Student: The target is a tetratricopeptide repeat protein from Pseudoalteromonas, possibly just one domain of it, and the binder is a nanobody.

Target sequence: MARVGRLYAKSSGREYPQDFDKARYWLDKAIEQGNTSAFYYYAKLYENGTFGKKDPVKAFEYYHQGAEAGNMTAMYFVYEGYRDGKGVAADQEKAQHVLDECAEKGGSLCSDLKRVLGNLNRNQ

Starting nanobody: QVQLQESGGGLVQAGGSLRLSCAASGSVFGFISQGWYRQAPGKQRELVAVIHFSARMYADSVKGRFTISRDNAKNTVYLQMDSLRPEDTAVYYCNANKGPSGRLQYWGQGTQVTVSS

Backbone model:
Amino acid sequence: MARVGRLYAKSSGREYPQDFDKARYWLDKAIEQGNTSAFYYYAKLYENGTFGKKDPVKAFEYYHQGAEAGNMTAMYFVYEGYRDGKGVAADQEKAQHVLDECAEKGGSLCSDLKRVLGNLNRNQ
Amino acid sequence: QVQLQESGGGLVQAGGSLRLSCAASGSVFGFISQGWYRQAPGKQRELVAVIHFSARMYADSVKGRFTISRDNAKNTVYLQMDSLRPEDTAVYYCNANKGPSGRLQYWGQGTQVTVSS
């Protein structure tokens, strides 16, 4: 039905070349319609090398665009990018700022990470 | 809702091994983190090991001896405990979280681990 296109655009691990073009088409359409998760899925495709070679710089650019569009899962990966130097120069001050902003804006991955790190530090 | 059931606890000699299991049932998708806490007599409950998204993290006291893992097909999280010491004696609790800042947490009832000298 109408949801088949979204399921296809969300599919992962597909290795068929024609599926790459279809994935780009549906992700571009999703972005046009304001679906911020499309930036996260785009970033994953570049990160995993689905369009060819892995491209961590382009993956980070898409994560960053998703974060600016209000997608908190994408913002979590912007944090990881700065923490680990994935597609961007590592920067622990920017990583901490992004993590705090992500948690403040209701990012569940971010707020849970802060909680578990706090729990581990309390034990040490 | 989510129910967590631990198993695999028991009595073991120092230097021995145990594998704890935590089977999840009910609404078993969407966990942000899953892990293990322990509480020894007279002590506060402490986080031992956690899987957060795809990262595994451990308390310093168990690094190199304990391994957390997850089998998504069985909705089960494991704690492999090797080189056990008497100070590892505690009730071990499985924990899972779906919400921000720990607001939607689930707990098992606990399983006793006793390590004798």

How does the starting design sit?

Tutor: All structures and binding effects here come from computation, not measurement, and residues are numbered sequentially along each chain, without an antibody scheme. The nanobody lies mainly along one target helix. In CDR1, Ile32 rests against the target's Ser108, Leu109 and Asp112, while Ser33 hydrogen-bonds to Asp112 and Arg115. In CDR2, His52 and Phe53 cover the target's Tyr76, Phe77, Leu109 and Leu113. Framework residues Tyr37 and Leu47 meet the helix farther along, around Asn119, and Asn97 of CDR3 hydrogen-bonds to Asp112.

Student: The first round is p.Gly102Ala. This CDR3 glycine only grazes the target's Arg115. What does adding a methyl group do?

Tutor: Predicted binding is reduced, and the variant has no reliable pose. So faint a contact explains little, though the loop may need a backbone shape that glycine adopts most easily.

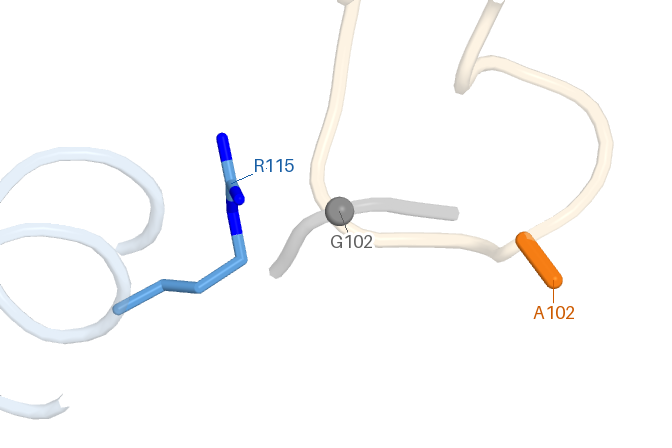
The p.Gly102Ala edit overlaid on the earlier pose near Arg115, with the old residue gray, the new one orange and target residues blue. These views use one predicted model apiece and draw its polar contacts as dashes; the text goes by what most predictions agree on, which may be fewer bonds.

Student: What about p.Gly102Asp, putting a negative charge near that same arginine?

Tutor: This also reduces predicted binding, with no dependable placement. A salt bridge is plausible on paper, but both alanine and aspartate fare worse than glycine, suggesting that a side chain here is itself the difficulty.

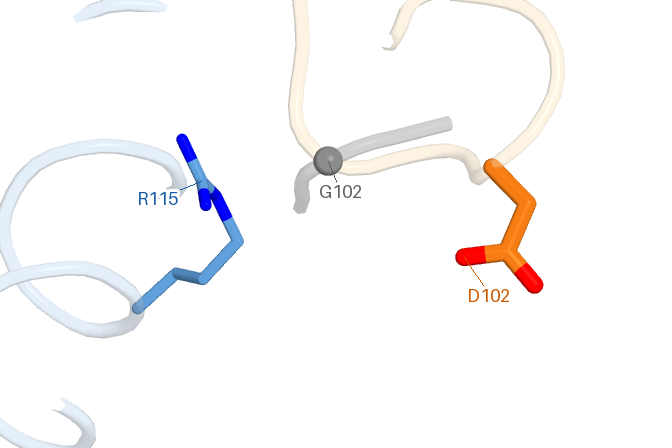
The p.Gly102Asp edit overlaid on the earlier pose, with the target's Arg115.

Student: Next is p.Tyr58Ser in CDR2, where the tyrosine just brushes the target's Leu120.

Tutor: Predicted binding is reduced, and the pose is uncertain. The contacts don't account for this; perhaps the ring supports the nanobody's own structure.

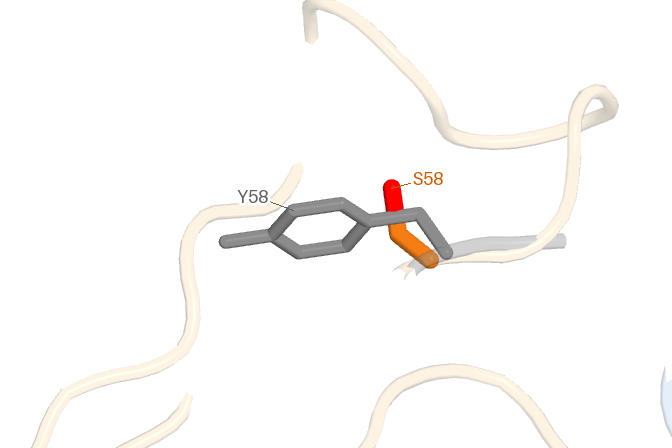
The p.Tyr58Ser edit overlaid on the earlier pose, with no target residue near enough to draw.

Student: And p.Ser54Arg? That CDR2 serine makes no consistent contact with the target.

Tutor: Predicted binding is improved, and this becomes the current lead. Arg54 forms a salt bridge with the target's Glu80 and lies against Phe77, while the binder's Phe53 picks up Tyr76 and Met57 picks up Val116. The long side chain probably reaches partners that serine cannot, outweighing any repulsion from the target's nearby Lys44.

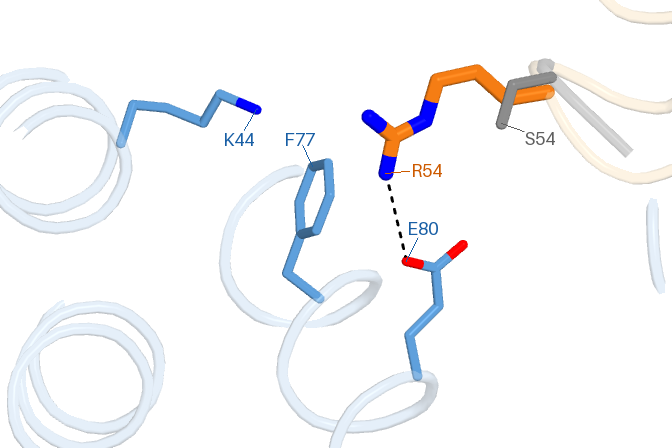
The p.Ser54Arg edit with the target's Lys44, Phe77 and Glu80.

Student: On that lead comes p.Asn97Leu. The asparagine hydrogen-bonds to the target's Asp112 and leans on Arg115.

Tutor: Here predicted binding is greatly reduced, leaving no trustworthy pose. Leucine is similar in size but its side chain cannot hydrogen-bond, so it likely suits these charged neighbors poorly.

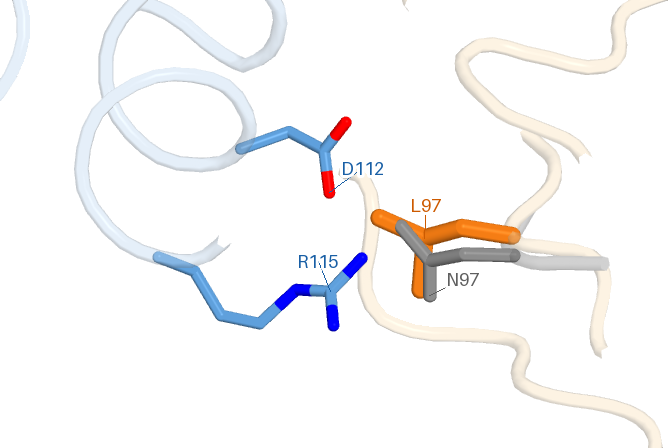
The p.Asn97Leu edit with the target's Asp112 and Arg115.

Student: How does p.Ile32Glu fare? In the current lead, the isoleucine sits against the target's Ser108 and Asp112.

Tutor: It brings a large reduction in predicted binding, and no convincing pose emerges. Glutamate would replace a nonpolar surface with a negative charge beside Asp112, which probably repels it.

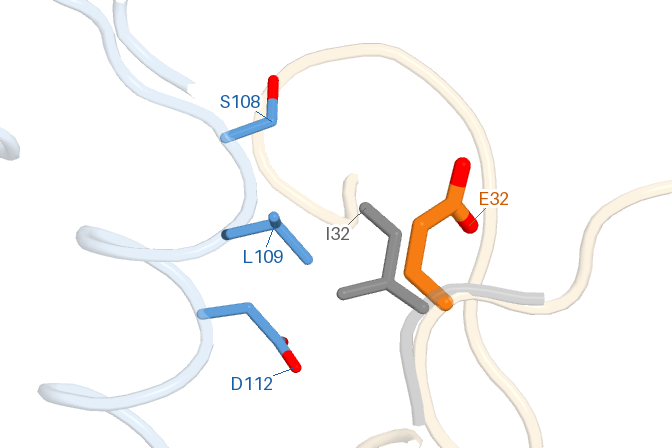
The p.Ile32Glu edit overlaid on the earlier pose, with the target's Ser108, Leu109 and Asp112.

Student: Then take the opposite charge at that spot, p.Ile32Lys.

Tutor: Predicted binding is reduced, though less severely. Lys32 touches Asp112 without a salt bridge and no longer meets Ser108, and the binder's Arg54 slips off Phe77. Since both charges do worse than isoleucine, the position seems to prefer a nonpolar side chain.

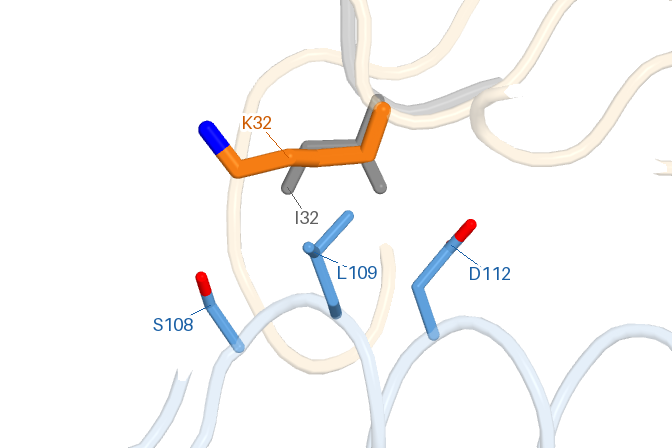
The p.Ile32Lys edit with the target's Ser108, Leu109 and Asp112.

Student: Next door is p.Ser33Tyr. The serine hydrogen-bonds to the target's Asp112 and Arg115.

Tutor: Predicted binding is sharply reduced, and the nanobody cannot be placed reliably. Tyrosine keeps a hydroxyl, but on the end of a large ring that probably has no room so close to the helix.

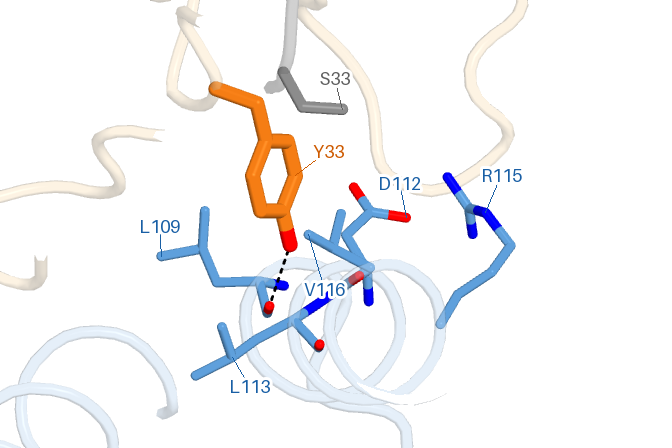
The p.Ser33Tyr edit with the target's Leu109, Asp112, Leu113, Arg115 and Val116.

Student: This round combines p.Val50Met + p.Gly102Asp. Val50 in CDR2 rests on the target's Val116, and Gly102 skims Asp112 and Arg115.

Tutor: Together they leave predicted binding much reduced, without a credible pose. Methionine might crowd Val116, but the aspartate was already unfavorable in the starting design, and methionine's own effect isn't isolated.

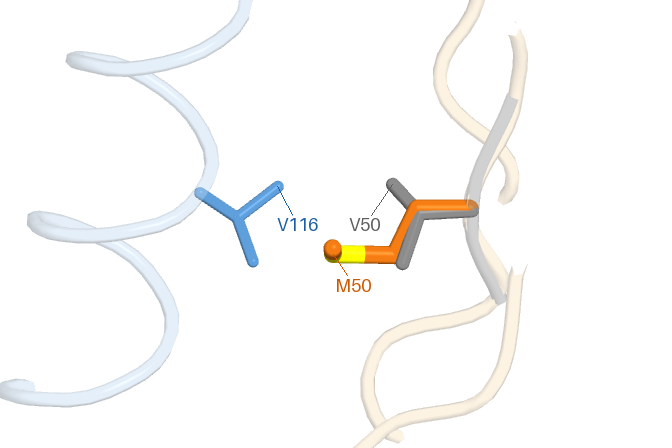
The p.Val50Met edit of this pair overlaid on the earlier pose, with the target's Val116.

Student: What of p.Ala59Gly? This CDR2 alanine has only a glancing contact with the target's Leu120.

Tutor: Predicted binding is essentially unchanged, so the current lead keeps its alanine. Glycine makes the same faint contact, suggesting that the methyl group contributes little.

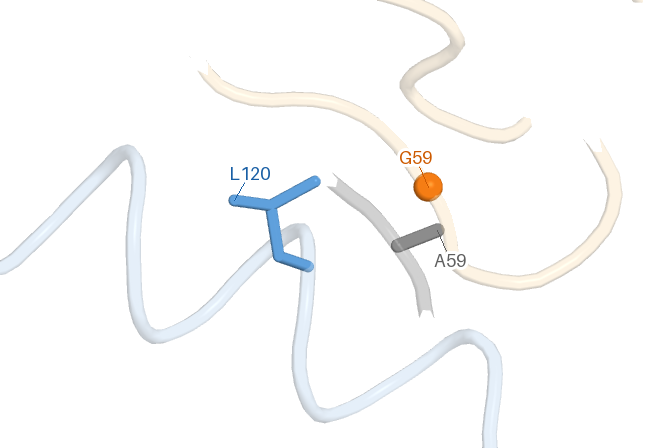
The p.Ala59Gly edit with the target's Leu120.

Student: Now p.Ala55Leu + p.Met57Leu, both in CDR2. Ala55 has no lasting target contact, while Met57 lies on the target's Leu113, Val116 and Leu120.

Tutor: The pair improves predicted binding and joins Arg54 in the current lead. Leu55 nestles against the target's Tyr76, Tyr79, Glu80 and Leu113, and Leu57 covers Leu117 and Leu120. The binder's His52 gains hydrogen bonds to Tyr76 and contact with Val116. Meanwhile, Ser33 loses its bonds to Asp112 and Arg115, and Tyr37 its bond to Asn119. Fuller coverage of the hydrophobic surface between the helices probably outweighs those losses, but neither edit can be credited alone.

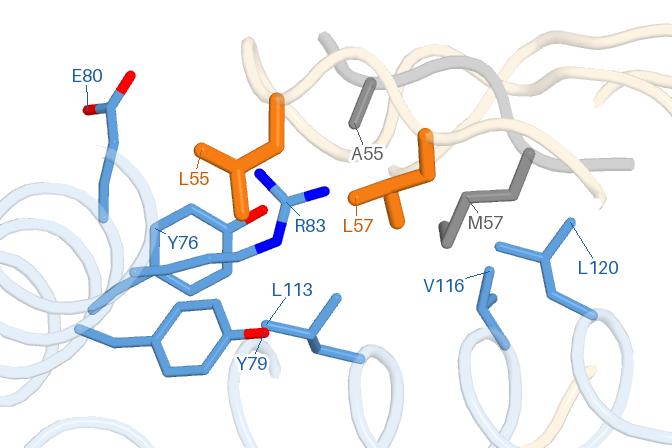
The p.Ala55Leu + p.Met57Leu edits with the target's Tyr76, Tyr79, Glu80, Arg83, Leu113, Val116 and Leu120.

Student: In this lead, Asn97 is only lightly in touch with the target's Asp112 and Arg115. What happens with p.Asn97Arg?

Tutor: Predicted binding is strongly reduced, with no settled pose. Arginine could pair with Asp112, but it also brings bulk and a like charge near Arg115. Taken with the leucine result, this suggests a position suited to something small, neutral and polar.

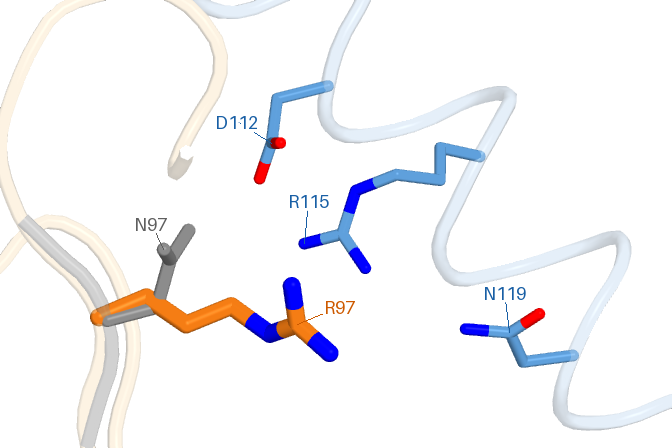
The p.Asn97Arg edit overlaid on the earlier pose, with the target's Asp112, Arg115 and Asn119.

Student: Next, p.His52Leu. The histidine hydrogen-bonds to the target's Tyr76, Asp112 and the Leu113 backbone, and also lies against Leu109 and Val116.

Tutor: The edit reduces predicted binding. Leu52 touches only Asp112 and Leu113, while the binder's Leu55 loses Tyr79 and Glu80 and Leu57 loses Leu117. Ser33 and Tyr37 recover bonds to Asp112 and Asn119, and Ile32 regains Leu109, apparently without compensating. Histidine's mix of a flat ring and polar nitrogens likely holds CDR2 in place in a way leucine cannot.

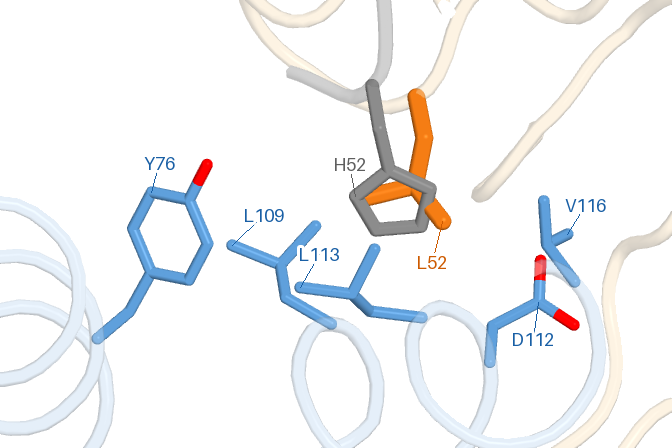
The p.His52Leu edit with the target's Tyr76, Leu109, Asp112, Leu113 and Val116.

Student: And p.Phe53Leu? That ring contacts the target's Tyr76, Phe77 and Leu109.

Tutor: Predicted binding is improved, so Leu53 enters the current lead. It keeps Tyr76 and Leu109 but gives up Phe77. The binder's Ile32 now meets Leu109 as His52 leaves it, Leu47 meets Asn119, and Arg54 comes near the target's like-charged Lys86. The smaller side chain may let its neighbors settle better, although the contacts offer no clear explanation.

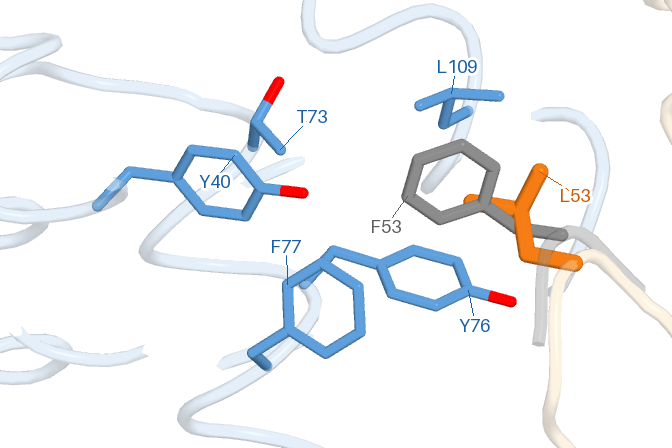
The p.Phe53Leu edit with the target's Tyr40, Thr73, Tyr76, Phe77 and Leu109.

Student: With Leu53 in place, Asn97 just grazes the target's Arg115. How does p.Asn97Arg do in this setting?

Tutor: Once more, predicted binding is greatly reduced and no reliable pose appears. Crowding and repulsion from Arg115 remain plausible reasons. A residue with little contact is not necessarily free to change.

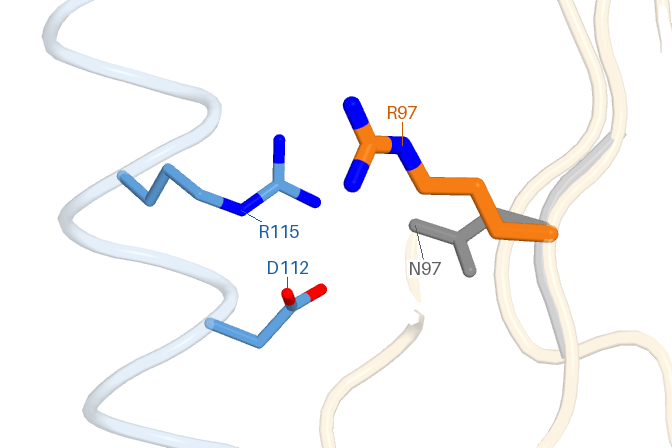
The p.Asn97Arg edit overlaid on the earlier pose, with the target's Asp112 and Arg115.

Student: Which design comes out best overall?

Tutor: The one carrying p.Phe53Leu + p.Ser54Arg + p.Ala55Leu + p.Met57Leu, all in CDR2. Its predicted binding is much improved over the start, though the modelled interface is only moderately certain.

Final nanobody: QVQLQESGGGLVQAGGSLRLSCAASGSVFGFISQGWYRQAPGKQRELVAVIHLRLRLYADSVKGRFTISRDNAKNTVYLQMDSLRPEDTAVYYCNANKGPSGRLQYWGQGTQVTVSS

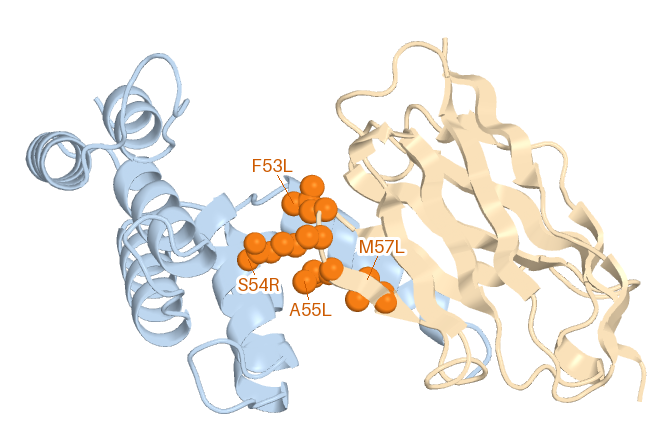
The whole final complex, with the target pale blue, the binder pale orange and side chains that differ from the start as orange spheres.

Student: So what does this target want from a binder?

Tutor: The predictions favor a CDR2 that covers the hydrophobic surface formed by the target's Tyr76, Tyr79, Leu109, Leu113, Leu117 and Leu120. Leucines at binder positions 53, 55 and 57 do this, the latter two assessed only together, with framework Leu47 also on Leu120. His52 supplies both packing and hydrogen bonds to Tyr76 and Asp112. At the edge, Arg54 forms salt bridges with the target's Glu47 and Glu80, despite Lys44 and Lys86 nearby, and the backbone of the binder's Arg56 bonds to Arg83.

Around the target's Asp112 and Arg115, the predictions favor keeping nonpolar Ile32, small Ser33, neutral polar Asn97 and Gly102. They argue against a charge at binder position 32, a bulky ring at 33, leucine or arginine at 97, alanine or aspartate at 102, leucine at 52 and serine at 58.